Q: The target is a DinB-like domain-containing protein from Chloroflexota.

Target sequence: MNALDFIRASLTDEEQYFFESIHEITDQELMWQPFNEANNINWIVWHMSRVEDMWFNFFCNKQLELWETNSWYTHFNLPTRDNGFGHTTEQIKAFPKLDFSDLLKYRHEVRNSTLNYLISLQESDLTIVPREQRPEMAISDVFVRILNELFQHIGHINYIRGLFSSK

Starting minibinder: MKKKRAPFNELDEDDLSVIANAIVKANPGASLDELLAEADRMGREAGYTDDEVRRLRALVRRIFAAR

A model of the two together, with the target as the first chain:
Amino acid sequence: MNALDFIRASLTDEEQYFFESIHEITDQELMWQPFNEANNINWIVWHMSRVEDMWFNFFCNKQLELWETNSWYTHFNLPTRDNGFGHTTEQIKAFPKLDFSDLLKYRHEVRNSTLNYLISLQESDLTIVPREQRPEMAISDVFVRILNELFQHIGHINYIRGLFSSK
Amino acid sequence: MKKKRAPFNELDEDDLSVIANAIVKANPGASLDELLAEADRMGREAGYTDDEVRRLRALVRRIFAAR
């Protein structure tokens, strides 16, 4: 198994665990905060796709995010450049409930773009640094970072649903 | 304790160059005034600082002139 095959298998595994984490999820569960400063699952799912879009389309591939080019920001009536990093408790509470099927469609478009980008790579490309001002962030480092973040958020979703079920 | 900074909270010259190239590529045949108007629109919608918009406009001018 080469590095590209390992990354592809990891993304496939992430998608399976993600869809298991949201199996039969309700709007009530999506918007529930376990405590005042917690993210809700609606926000988490949006954030997951927003950061994947940013890292691969904007950072690595040097194109605008699909959030903008496919007009998702106008569809959801949300800003073009806000991906949730640094959101305060007030911003999380004010964050709108997104139509979940539309949110999953956005996720699907982003993931397809990520996979098409991965298909375009050779193993030697993984050491390319796309942005010289970020020498610590080769393409392989981006994959490590995004896989780590995506699995962490799946863990957050699972934990929130466990708390919801036990209340 | 140190907080992690979100990536791309501040747009550097390379980030702005990606955006400027995208504006020009998406609007073939547009006049410079039309491209600068698009840069201004994007800056308003995305909440870019006045300095970021000024630098974005300068990059759009440079790309246009190189055509």

All structures and binding effects here are computed, not measured.

The first step is A6L. The binder's loop residue Ala6 rests against the target's Phe85. What is the predicted net effect on binding?

A: Essentially none, so the starting design stays. Leu6 finds no lasting partner, and small contact gains and losses elsewhere may cancel.

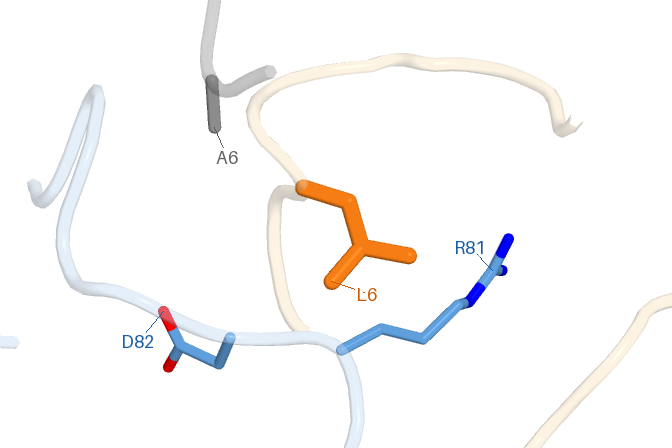
A6L near the target's Arg81 and Asp82, with the old binder overlaid on the new pose (old side chain gray, new orange, target residues blue). Each close-up shows one of several predicted models, with close polar atoms joined by dashes; a bond that most other predictions lack is treated as absent in the text.

Q: In the binder's loops, Phe8 lies against the target's Met54, Phe58 and Phe59, and Tyr48 against its Arg81. Would F8E+Y48L be expected to outcompete the starting design?

A: No, it would plausibly lose badly, with no reliable placement. A charge probably suits that oily patch poorly, but either mutation could be responsible.

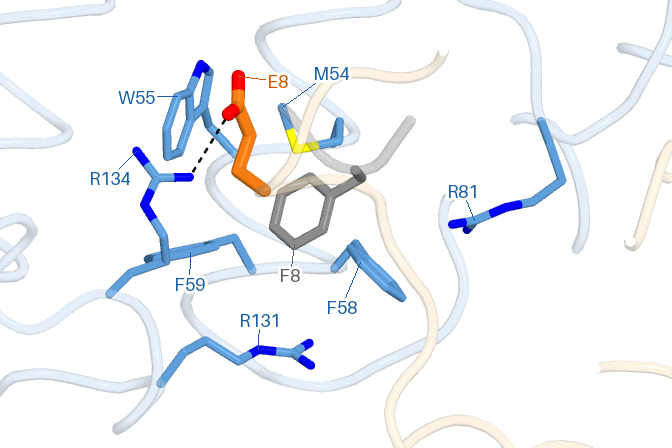
F8E with the target's Met54, Phe58 and Phe59.

Q: How does Y48L alone, at that Arg81 contact, stack up in the predictions?

A: Far behind, again without a dependable pose. Leucine probably cannot replace the flat ring that tyrosine offers arginine. This mutation alone could explain the previous loss.

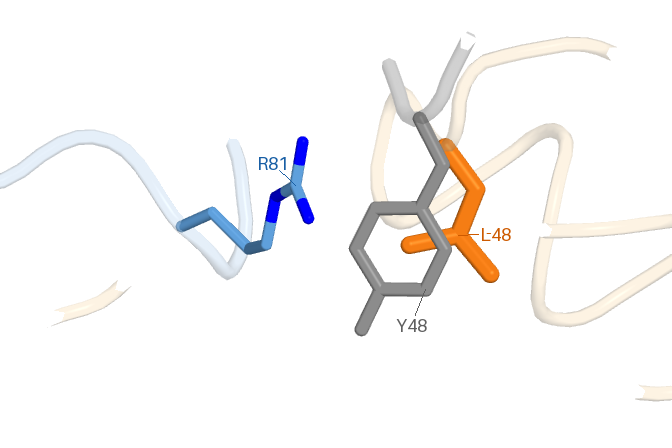
Y48L beside the target's Arg81.

Q: Glu45, in the binder's second helix, hydrogen-bonds to the target's Tyr73. What net effect is predicted for E45R?

A: No real change, and it is not kept. Arg45 retains the bond and lies along the ring, suggesting that hydrogen bonding matters more here than charge.

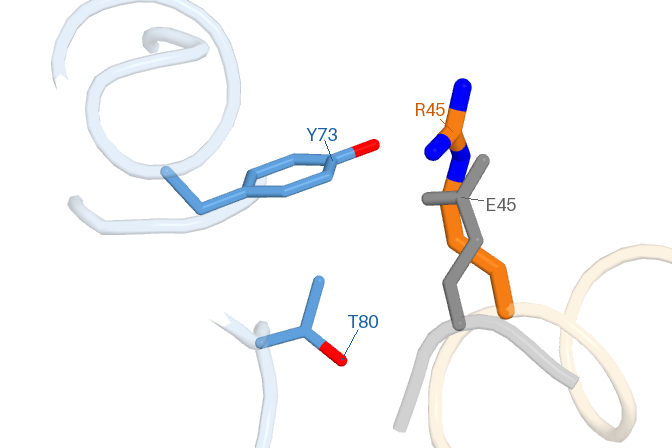
E45R with the target's Tyr73 and Thr80.

Q: Asp14, in the binder's first helix, forms a salt bridge with the target's Arg131 and a hydrogen bond with its Gln133. The binder's Arg41 grazes the target's Tyr73. Would D14W+R41W be expected to win?

A: No, it would plausibly lose heavily, and its position is uncertain. Tryptophan cannot form Asp14's salt bridge, a likely cost, though the two mutations are not separated.

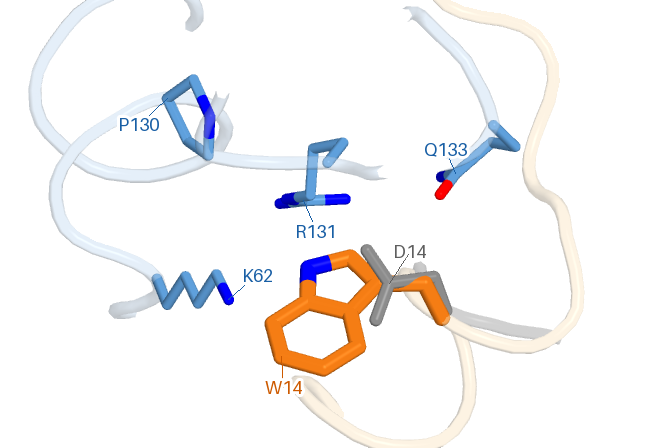
D14W, overlaid on the earlier pose, near the target's Arg131 and Gln133.

Q: The binder's neighboring Asp15 touches the target's Phe58 and also pairs with its Arg131. How does D15E compare?

A: Far behind in predicted binding, with no trustworthy pose. The charge is unchanged, so the extra carbon probably spoils a close fit.

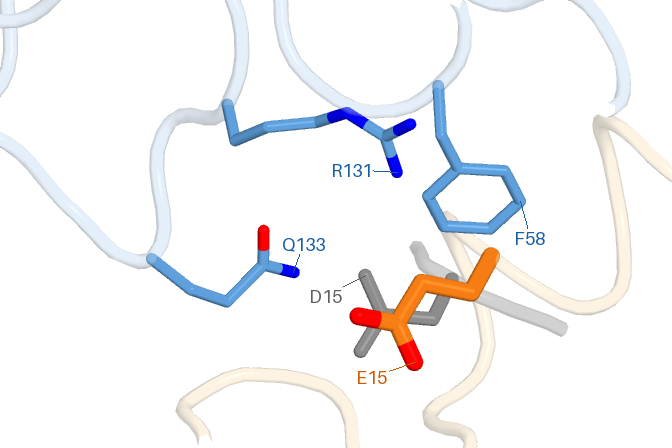
D15E with the target's Phe58, Arg131 and Gln133.

Q: F8H+A22M changes the binder's Phe8, on the oily patch, and its first-helix Ala22, which meets the target's Leu64. What is the computed net effect?

A: A large loss, with no settled placement. Histidine may be too polar for the patch, or methionine may crowd Leu64.

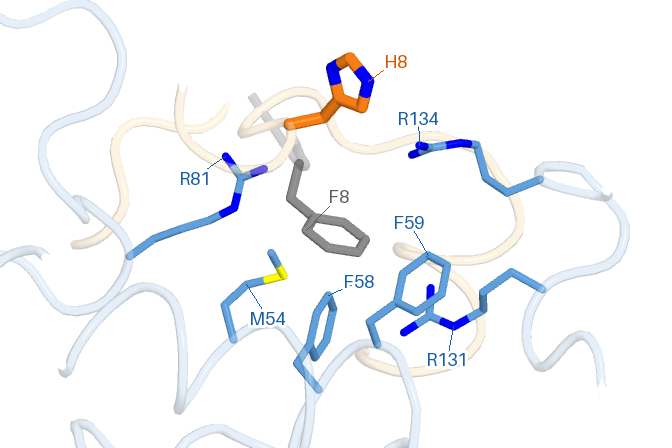
F8H near the target's Met54, Phe58 and Phe59.

Q: Would D14Y, replacing the binder aspartate that holds the target's Arg131 and Gln133, be expected to outcompete the starting design?

A: No, it would plausibly lose. Tyr14 meets the target's Lys62 instead, the binder shifts, and its early loop leaves the target's Phe85. The new contacts apparently cannot make up for the lost polar anchor.

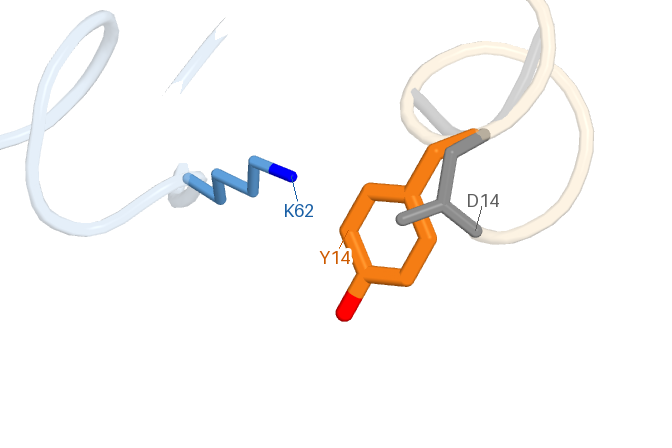
D14Y beside the target's Lys62, with the old binder overlaid on the new pose.

Q: The binder's loop residue Pro7 nestles against the target's Met54, Trp55 and Phe85. How does P7Q+D14Y, which also replaces Asp14, stack up?

A: Far behind in the predictions, with no reliable pose. That is a larger loss than for D14Y alone, so flexible, polar glutamine probably adds a cost among these nonpolar neighbors.

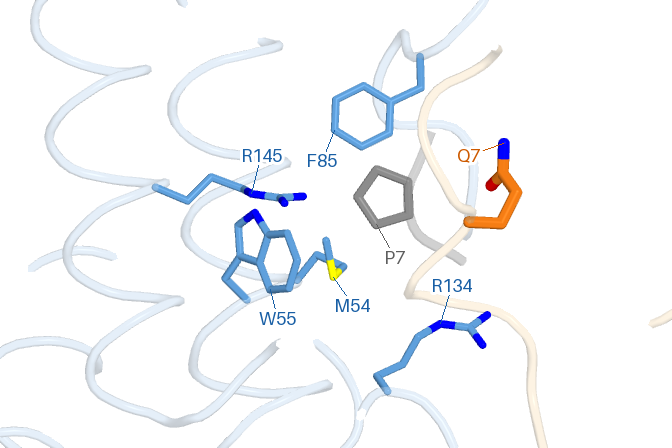
P7Q with the target's Met54, Trp55 and Phe85.

Q: Ile19, in the binder's first helix, only brushes the target's Phe58 and Leu64. What net effect is predicted for I19N?

A: A large loss, leaving the pose uncertain. Such light contact hardly explains it; isoleucine may also support the binder's own core.

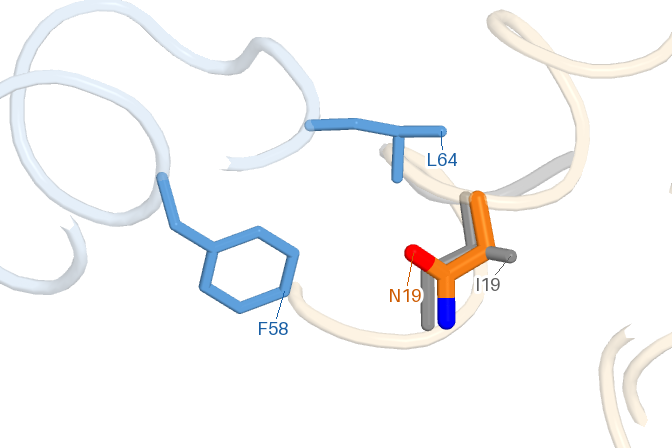
I19N, overlaid on the earlier pose, near the target's Phe58 and Leu64.

Q: P7L+M42Y replaces the same proline and the binder's second-helix Met42, which skims the target's Leu64 and Glu68. Would it be expected to win?

A: Plausibly not; they look evenly matched, and the starting design stays. Tyr42 hydrogen-bonds to Glu68, but Leu7 keeps only the target's Phe85, and the binder shifts, losing Asp14's salt bridge. Gains and losses may offset each other.

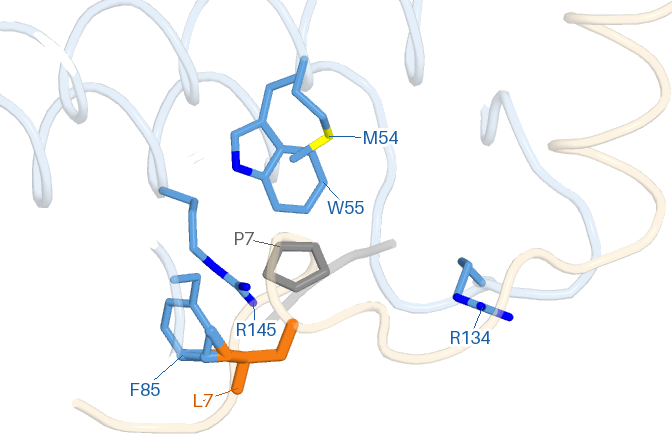
P7L near the target's Met54, Trp55 and Phe85.

Q: How does A6T compare, at the binder alanine touching the target's Phe85?

A: Roughly level in predicted binding, so it is not kept. Thr6 preserves the contact. Together with A6L, this suggests a tolerant position.

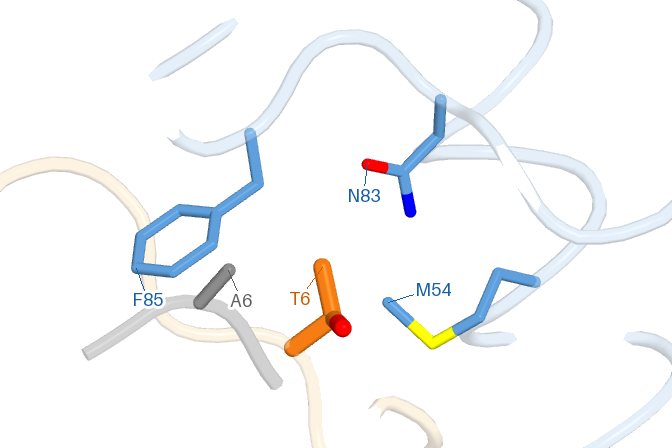
A6T with the target's Met54, Asn83 and Phe85.

Q: D14Y+E45I replaces the binder's partners for the target's Arg131, Gln133 and Tyr73. What is the computed net effect?

A: A large loss, beyond that of D14Y alone. The binder shifts again, with Tyr14 against the target's Lys62. Ile45 touches Tyr73 but cannot hydrogen-bond as glutamate and arginine do, which may explain the extra cost.

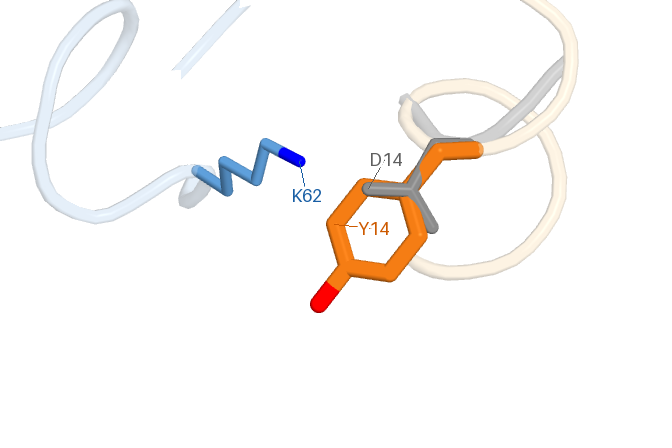
D14Y next to the target's Lys62, with the old binder overlaid on the new pose.

Q: Ala46, in the binder's second helix, touches the target's Arg81. Would A46H be expected to outcompete the starting design?

A: Yes, plausibly it would, and it becomes the best design so far. His46 hydrogen-bonds to the target's Glu68 and Thr80 and leans on its Tyr73. The polar ring seems to reach partners that alanine cannot.

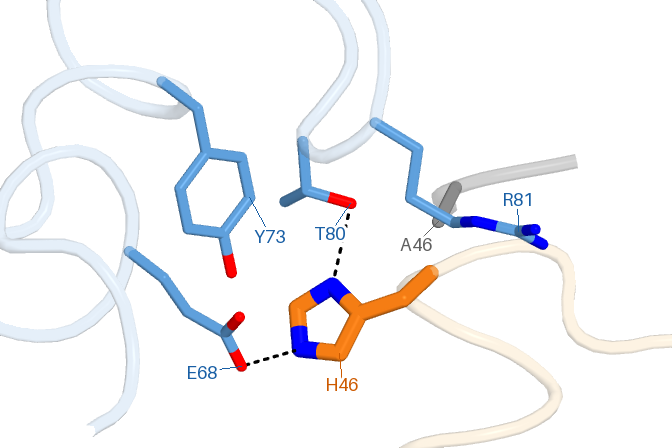
A46H with the target's Glu68, Tyr73, Thr80 and Arg81.

Q: The binder's loop residue Arg5 grazes the target's Phe85, while its Phe8 covers the target's Met54, Phe58 and Phe59. How does adding R5W+F8Y stack up against the best design so far?

A: Ahead in the predictions, and both mutations carry forward. The pose shifts, and Trp5 settles against the target's Met54, Trp55, Phe59 and Arg134. Tyr8 moves to the target's Arg81, Asp82 and Asn83 and hydrogen-bonds to its Glu65. Tryptophan seems to take over the oily patch, freeing tyrosine for polar contacts, but neither mutation is tested alone.

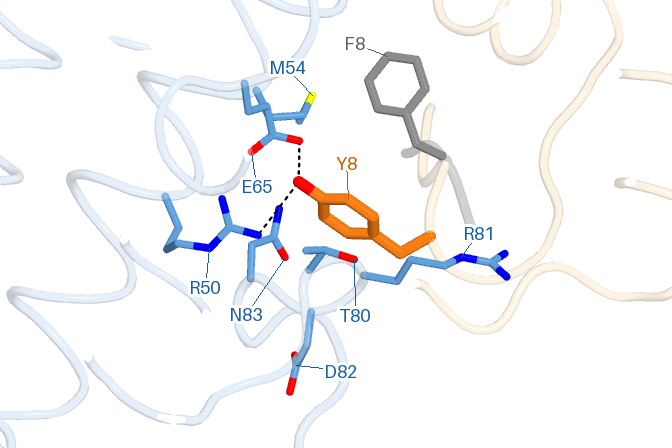
F8Y with the target's Glu65, Arg81, Asp82 and Asn83.

Q: A6S+M42R is added next. The binder's Ala6 touches the target's Phe85, and its Met42 lightly meets the target's Leu64 and Glu68. What is the predicted net effect?

A: A net gain, making this the best design so far. Arg42 forms a salt bridge with Glu68, Ser6 has no stable partner, and the binder's Pro7 and Asp14 gain hydrogen bonds involving backbone atoms. The charge pairing is a plausible cause, though it is not isolated.

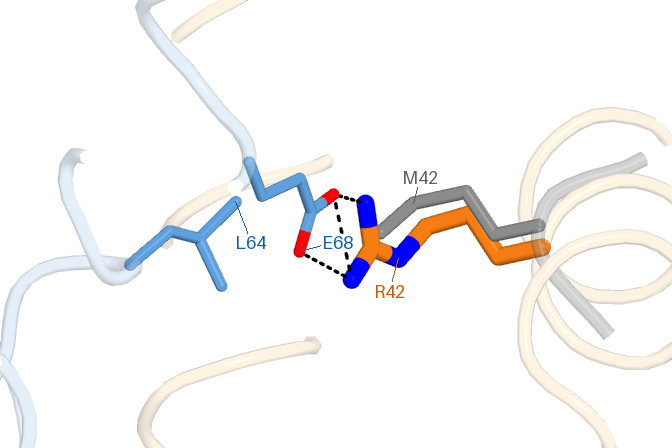
M42R with the target's Leu64 and Glu68.

Q: The binder's Ile19 now rests against the target's Phe58, and its loop residue Thr49 brushes the target's Arg81. Would I19Q+T49S be expected to outcompete the best design so far?

A: No, it would plausibly lose badly, with no dependable pose, so it is dropped. As with I19N, a polar side chain at 19 is suspect, though T49S may contribute.

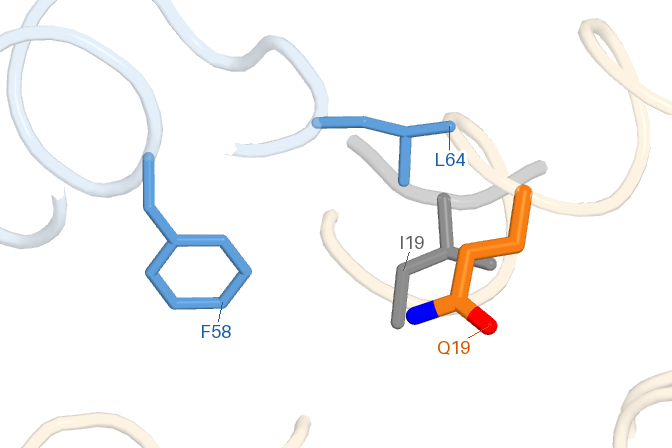
I19Q near the target's Phe58 and Leu64.

Q: Which design is best overall?

A: The one carrying R5W+A6S+F8Y+M42R+A46H, predicted to bind far better than the start, with a confidently modelled interface.

Final sequence: MKKKWSPYNELDEDDLSVIANAIVKANPGASLDELLAEADRRGREHGYTDDEVRRLRALVRRIFAAR

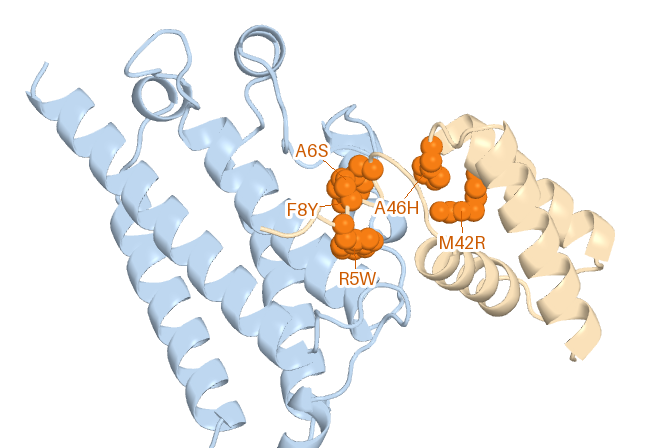
The final complex, with the target pale blue, the binder pale orange and the side chains that differ from the start as orange spheres.

Q: What does this target want from a binder?

A: The predictions favor nonpolar cover for the target's Met54, Trp55, Phe58 and Phe59, supplied by the binder's Trp5, Pro7, Val18 and Ile19. Alongside Trp5, they favor a tyrosine at binder position 8 that hydrogen-bonds to the target's Arg50 and Glu65.

Around that patch, they favor short acids at binder positions 14 and 15, facing the target's loop from Arg131 to Gln133, and the ring of the binder's Tyr48 against the target's Arg81. The target's Glu68, Tyr73 and Thr80 suit polar partners from the binder's second helix: arginine at 42, a hydrogen-bonding side chain at 45 and histidine at 46.

Binder position 6 looks flexible in what it accepts. The predictions disfavor aromatics at 14, a longer acid at 15, polar residues at 19, leucine at 48 and, on evidence from paired mutations, glutamine at 7 and isoleucine at 45.